The target is a tail assembly chaperone from Pediococcus pentosaceus, possibly a single domain of it. Its binding site is mostly helical, bordered by strand and loop residues. The binder is a 118-residue nanobody, numbered sequentially along its chain.

Target sequence: MKITIAGKEQELNFDMGFVHEINEKWNIDRNGMKMNMGAAHVFSAMEMGDIERLADIVYLSTYDNSPRCSHKDVIDYVGHLKIDEMEEFFDQVTKEINDSAPVKFAVKKMEKAAKEAQRKTKKTK

Starting nanobody: EVQLVESGGGLVQPGGSLRLSCTASGMIFLFLPIGWYRQAPGNQRELAATIDILGEEKYADSVKGRFTISRDKNTVYLQMNSLKPEDTAVYYCHLSFLDEFGFLLEYWGQGTQVTVSS

A model of the two together, with the target as the first chain:
Amino acid sequence: MKITIAGKEQELNFDMGFVHEINEKWNIDRNGMKMNMGAAHVFSAMEMGDIERLADIVYLSTYDNSPRCSHKDVIDYVGHLKIDEMEEFFDQVTKEINDSAPVKFAVKKMEKAAKEAQRKTKKTK
Amino acid sequence: EVQLVESGGGLVQPGGSLRLSCTASGMIFLFLPIGWYRQAPGNQRELAATIDILGEEKYADSVKGRFTISRDKNTVYLQMNSLKPEDTAVYYCHLSFLDEFGFLLEYWGQGTQVTVSS
Repeated sequence: MKITIAGKEQELNFDMGFVHEINEKWNIDRNGMKMNMGAAHVFSAMEMGDIERLADIVYLSTYDNSPRCSHKDVIDYVGHLKIDEMEEFFDQVTKEINDSAPVKFAVKKMEKAAKEAQRKTKKTK
Repeated sequence: EVQLVESGGGLVQPGGSLRLSCTASGMIFLFLPIGWYRQAPGNQRELAATIDILGEEKYADSVKGRFTISRDKNTVYLQMNSLKPEDTAVYYCHLSFLDEFGFLLEYWGQGTQVTVSS
């Protein structure tokens, strides 16, 4: 989807590069291994309606624009929407994320990794 | 702490319908697959239906077309139509979720008896 932020046309990309961006922002160290948590944060924010994290997600989706808006530009854009406009905007963002094959695949891989890590930690009780 | 409240079981005649519900409360970072497993006497617990965060539904072959799973936030429903005697079992709500530290947490309901007989 394309929107204008701070006078700059921005394309919101929910592709493989977006998956990289969310995993660089949200990951944890688990048993000396990096565990990617990007998809978990994206879907948790969508479920909770966490507007602050949803704005971060929108910013991360602009990663491939030239010129690119700033993170502050995204926060200001969202913060000046009327409540109905904000609902419509985040409904469309949610639809784009739910239609993204790379993001959906990342969810499945994260679930698999969490299940495998749980099997290992059962023995450390 | 997470709490599960189950309802909807009972005795019904063949061809009848029941609707099971399970509501989860507490601090949940991310729901993963949630749904229903069932266990008839002398058998292993088996999947009946699950729905995941992507809205993808999975059903046991024996219930496809007769059972429908749905989710509204923290509540999952199992609509059971055209019930058969072989559907007689204890039905367990199963919730799994991911905490913010990447640990998978699982809860089982206490079980709800469904009995299909004349």

Initially, the binder's CDR1 lies against target A40–S44 and E111, CDR2 against F43, E47 and K104–K108, and CDR3 against R30, M37 and M110–Q118. Each candidate is compared with the reference, the best design so far. All structures and binding changes come from computation, not laboratory measurement.

## Candidate 1

D52N/F101N greatly reduces predicted binding. In CDR2, N52 forms a hydrogen bond to target E111 that D52 lacked, while CDR3 position 101 still only grazes target I28 and R30. Binder F31 gains packing, but F29 and L30 lose contacts with target A40, H41 and S44, which may outweigh the gains.

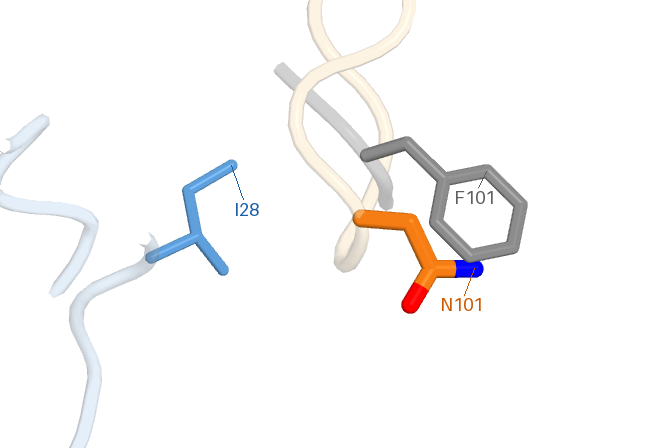
F101N near target I28, with the old side chain gray, the new one orange and target residues blue. Throughout, dashed lines are the polar contacts of just the one model drawn; the text counts only contacts that most of the models share.

## Candidate 2

L30G/E56R/F101L/G102L scores far below the reference, and the model cannot place it reliably. Glycine removes the CDR1 side chain that covered target A40 and F43, and arginine puts a positive charge where CDR2 paired with target K108. Either could be costly, as could the two CDR3 leucines near target R30.

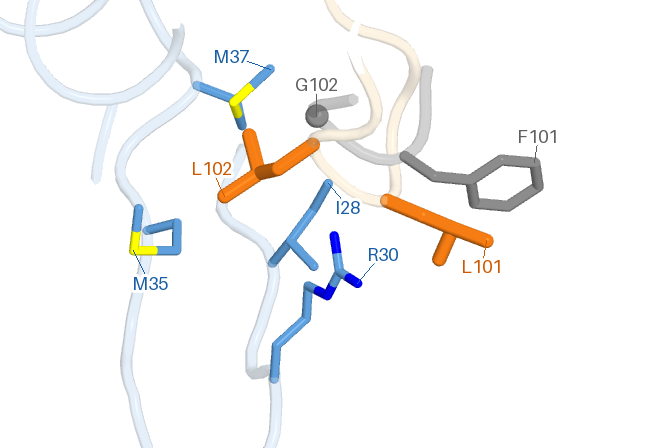
G102L and F101L with target I28, R30, M35 and M37.

## Candidate 3

F31I/G102A improves predicted binding and becomes the reference. CDR1 position 31 has no stable contact before or after. In CDR3, A102 keeps glycine's backbone hydrogen bond to target R30 and adds packing on M35 and M37, while binder F101 settles against target I28. A methyl group plausibly suits these methionines, though its effect is not isolated.

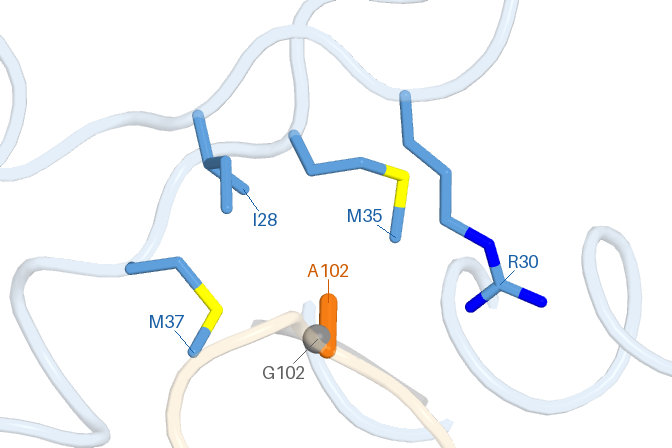
G102A with target I28, R30, M35 and M37.

## Candidate 4

L32K is much less likely to bind, by the model. CDR1 L32 rested against target E111, whereas lysine forms a salt bridge with E47 in a shifted pose. Binder F29 leaves target A40 and H41 for E47 and F90, losing its hydrogen bond to S44. The new charge pair apparently comes at the expense of CDR1's original fit.

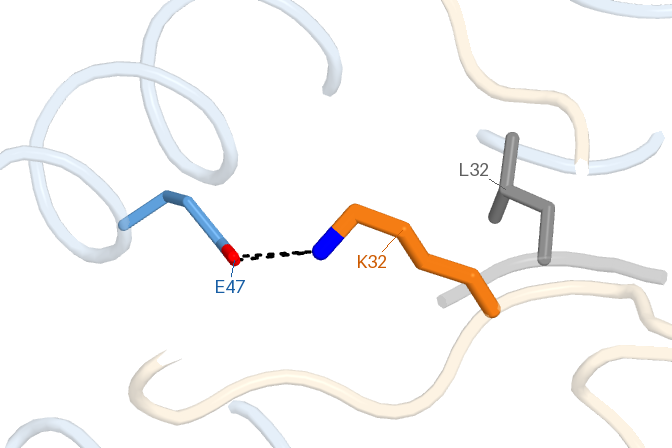
L32K with target E47, the old binder superposed on the new pose.

## Candidate 5

D99A is predicted to be harmful. The CDR3 aspartate only brushed target M37, and alanine has no stable contact. Yet binder L98, F101 and A102 lose their packing on target M37, I28 and M35, respectively, suggesting that D99 helps shape the loop.

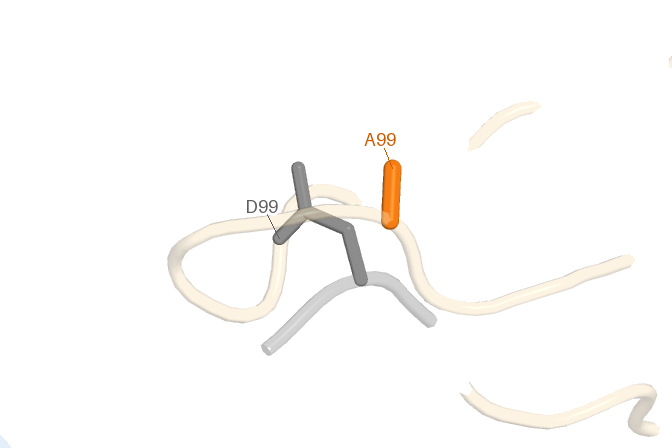
D99A, with no target residue close enough to draw.

## Candidate 6

I53L/L98N is strongly disfavored by the calculation and yields no dependable pose. CDR2 I53 lay against target F43, and CDR3 L98 against M37 and M110. Polar asparagine is probably a poor partner for two methionines, but the altered branching at position 53 may also contribute.

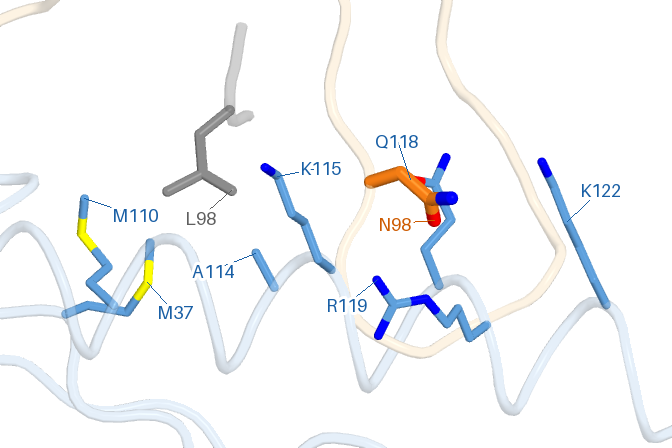
L98N superposed on the earlier pose, with target M37, M110, A114, K115, Q118, R119 and K122.

## Candidate 7

L30V/I53F scores below the reference. In CDR1, the shorter valine retains target A40 but no longer reaches F43 or S44. In CDR2, phenylalanine keeps target F43 and adds V107, while binder L104 loses packing on target Q118. The added bulk seems not to compensate for these losses.

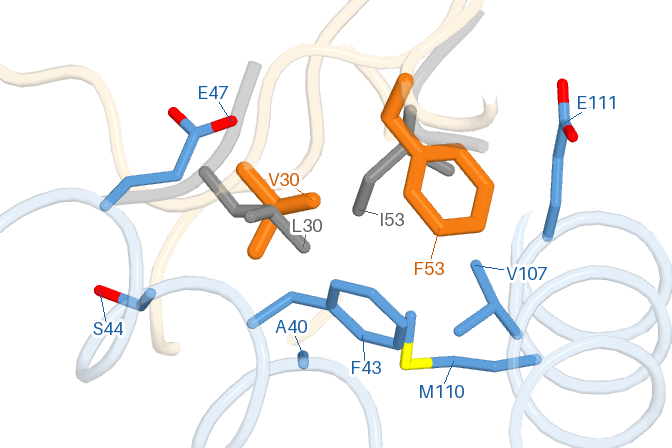
L30V and I53F with target A40, F43, S44, E47, V107, M110 and E111.

## Candidate 8

L104I is favored by the calculation and is carried forward. This CDR3 residue keeps target K115 and its backbone hydrogen bond to Q118, but trades packing on Q118 for A114. Isoleucine's branching may fit this helix surface better. Elsewhere, binder I53 gains target V107, while the E56 salt bridge to target K108 and F101's contact with target I28 disappear.

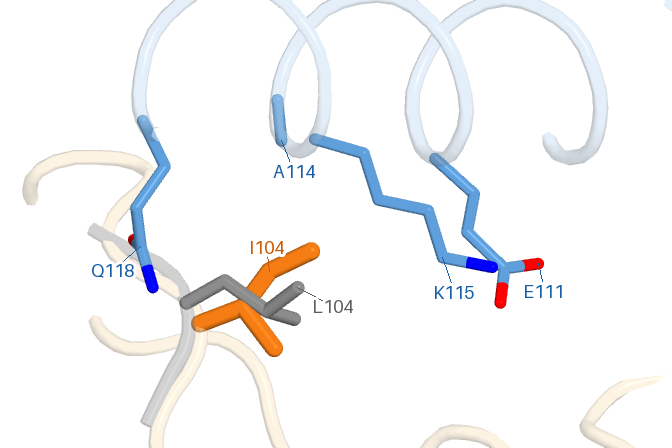
L104I with target E111, A114, K115 and Q118.

## Candidate 9

F29I/L30F/L98F/F101W reduces predicted binding. The pose shifts: in CDR1, I29 loses target H41 and the hydrogen bond to S44, and F30 has none of leucine's stable contacts. CDR3 positions 98 and 101 keep their partners, but I104 loses target K115 and its bond to Q118. New packing by binder I31 apparently cannot offset losses in both loops.

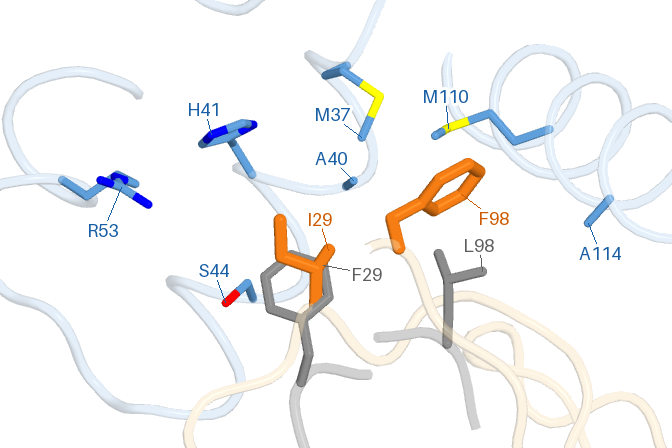
F29I and L98F with target M37, A40, H41, S44, R53, M110 and A114.

## Candidate 10

I53V/L98I/E100I/F103W is more likely to bind, by the model, and becomes the reference. CDR2 V53 keeps target F43 but gives up V107. In CDR3, I98 retains target M37 and M110, I100 remains peripheral, and W103 extends from target R30 to Q118 and T121. Binder E56 replaces D52 as the partner of target K108, and F101 regains target I28. Tryptophan's broader ring is a plausible, unisolated source of the gain.

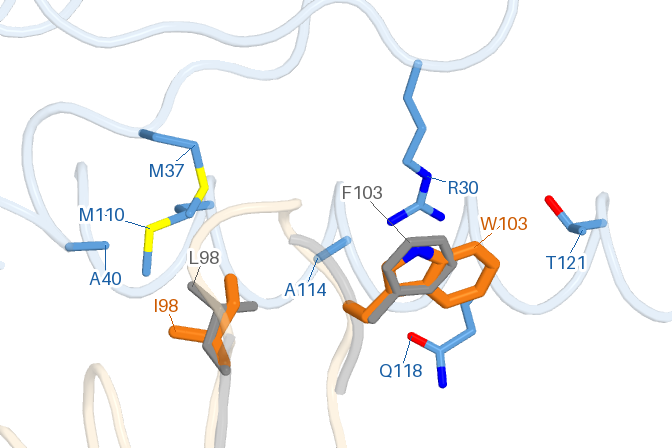
L98I and F103W with target R30, M37, A40, M110, A114, Q118 and T121.

## Candidate 11

L30F alone is predicted to be very harmful. The CDR1 ring keeps target A40 and F43 but exchanges S44 for M110, and binder W103 loses target Q118. These modest changes do not fully explain the drop, though the ring may be too bulky here.

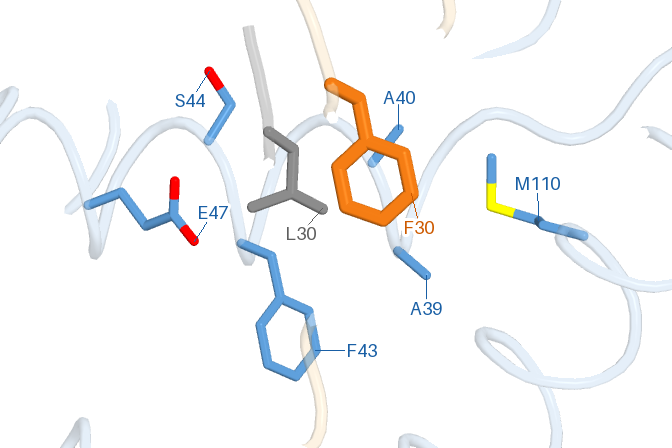
L30F with target A39, A40, F43, S44, E47 and M110.

## Candidate 12

With F29I/L54M/I100P/F101G, predicted binding falls sharply and no reliable complex emerges. The mutations remove the CDR1 ring from target A40, H41 and S44, and replace the CDR2 leucine lying on F43, K104 and V107. Proline and glycine may also reshape CDR3 beside target I28. Their separate effects are unknown.

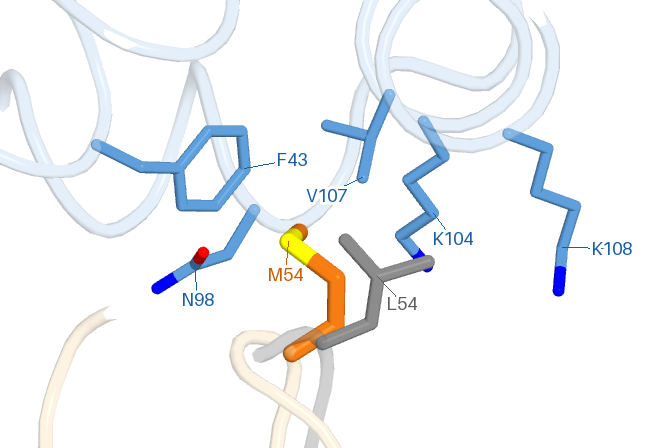
L54M superposed on the earlier pose, with target F43, N98, K104, V107 and K108.

## Candidate 13

F29L/L54Y scores far below the reference, with its placement uncertain. Leucine lacks the flat aromatic face that CDR1 presented to target H41, and tyrosine may crowd the CDR2 site between target F43 and V107. Either could account for the result.

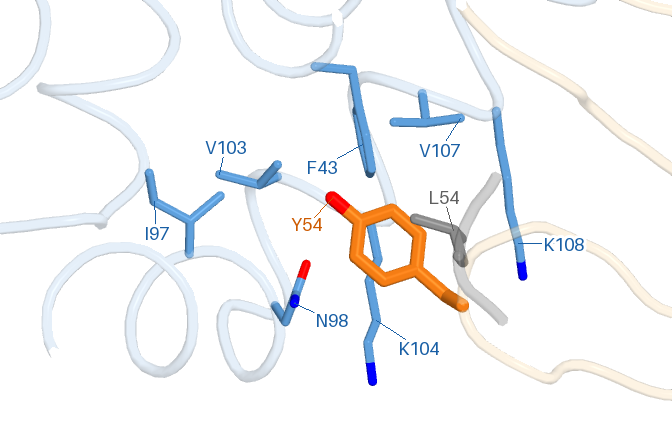
L54Y with target F43, I97, N98, V103, K104, V107 and K108.

## Candidate 14

S96K/F101E leaves predicted binding essentially unchanged, and the reference stands. In CDR3, lysine replaces a serine with no stable contact and approaches the like-charged target K115, while glutamate packs on target I28 as phenylalanine did. Both charges seem tolerated, perhaps because they can remain exposed to solvent.

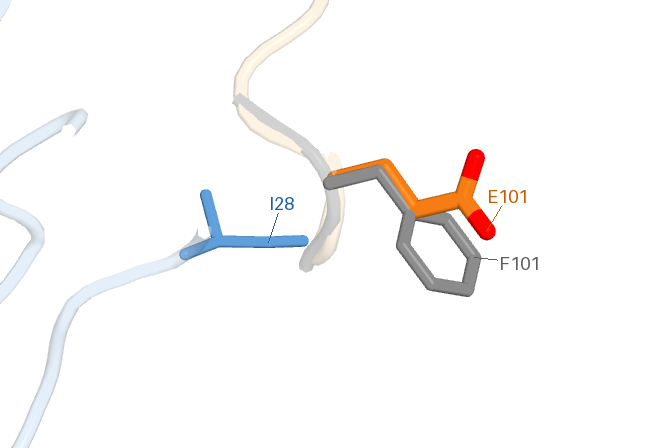
F101E with target I28.

## Candidate 15

The calculation strongly disfavors F29I/D99M and finds no trustworthy pose. CDR1 again loses its ring against target A40, H41 and S44, and CDR3 loses the aspartate near target M37. Since D99A was already unfavorable in the model, the drop cannot be assigned to F29I alone.

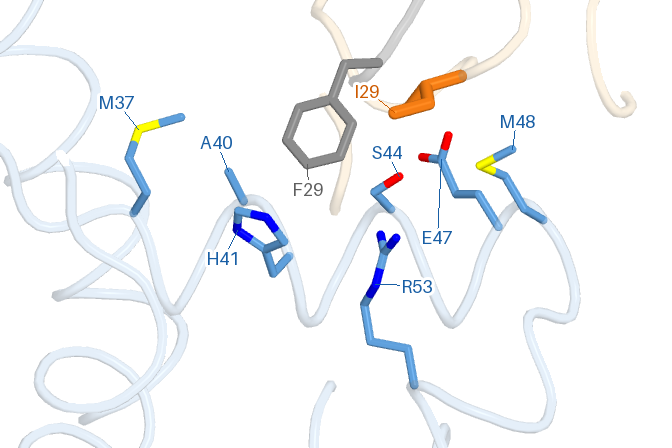
F29I superposed on the earlier pose, with target M37, A40, H41, S44, E47, M48 and R53.

## Candidate 16

F101E alone is predicted to be harmless, scoring about level with the reference, which is retained. This CDR3 residue exchanges packing on target I28 for a backbone hydrogen bond to R30. The aromatic ring therefore appears dispensable.

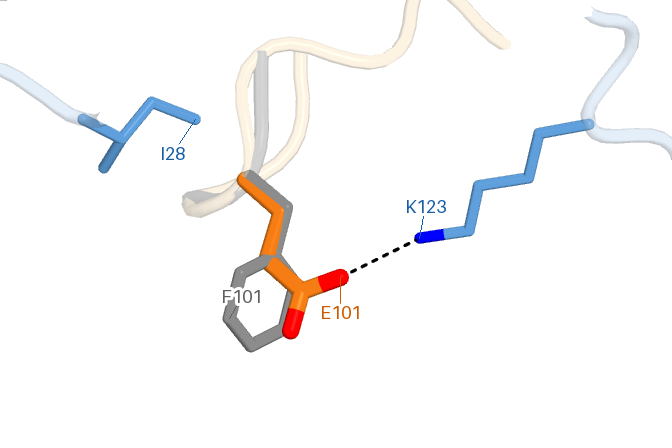
F101E with target I28 and K123.

## Candidate 17

D52N alone is less likely to bind, by the model. CDR2 D52 had no stable contact, whereas asparagine packs on and hydrogen-bonds to target E111. Binder V53 and S96 also gain hydrogen bonds, but L32, I98 and F101 lose packing on target E111, M37 and I28, respectively. As in candidate 1, new polar contacts apparently fail to repay displaced packing.

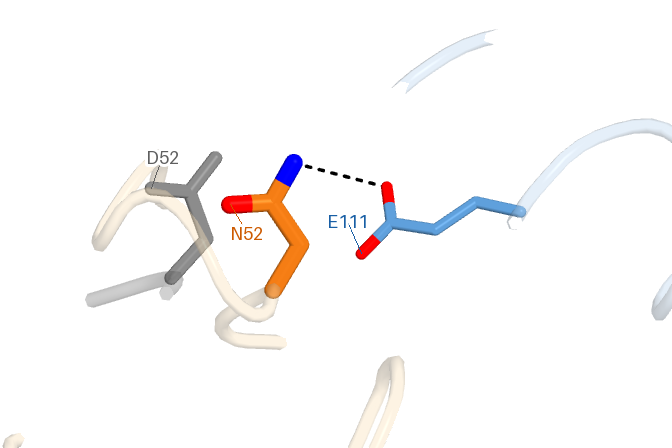
D52N with target E111.

## Final design and target preferences

The best design is candidate 10, which carries F31I/I53V/L98I/E100I/G102A/F103W/L104I. It scores far above the starting nanobody, and its predicted interface is confident.

Final nanobody: EVQLVESGGGLVQPGGSLRLSCTASGMIFLILPIGWYRQAPGNQRELAATIDVLGEEKYADSVKGRFTISRDKNTVYLQMNSLKPEDTAVYYCHLSFIDIFAWILEYWGQGTQVTVSS

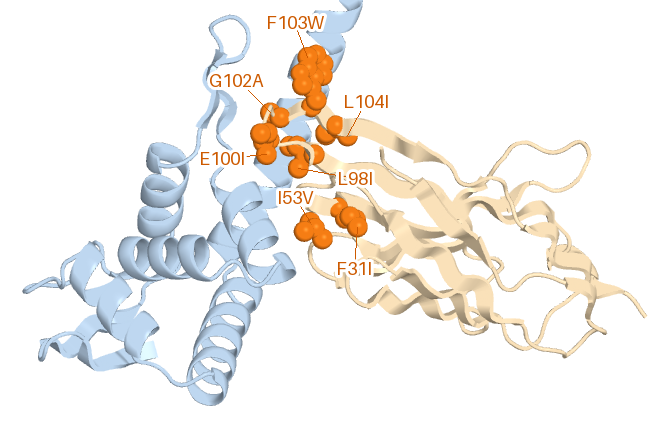
The final complex, with the target pale blue, the binder pale orange and mutated side chains as orange spheres.

The predictions favor closely fitted hydrophobic side chains. Around target A40, H41, F43 and S44, they favor retaining binder F29 and L30, with V53 and L54 also covering F43 and L32 resting on E111. F29 and L54 were only replaced alongside other mutations, so their individual importance is less certain. The modelled salt bridges join binder E56 to target K108 and framework R71 to target E47.

In CDR3, the favored pattern is a branched aliphatic residue at 98 for target M37 and M110, alanine at 102 for M35 and M37, a broad aromatic at 103 for R30, Q118 and T121, and isoleucine at 104 for A114 and K115. Backbone hydrogen bonds to target R30 and Q118 accompany this packing, and binder position 101 tolerates glutamate.

The predictions argue against phenylalanine at binder position 30, removing D99, and mutations such as L32K or D52N that gain a polar contact while displacing existing packing.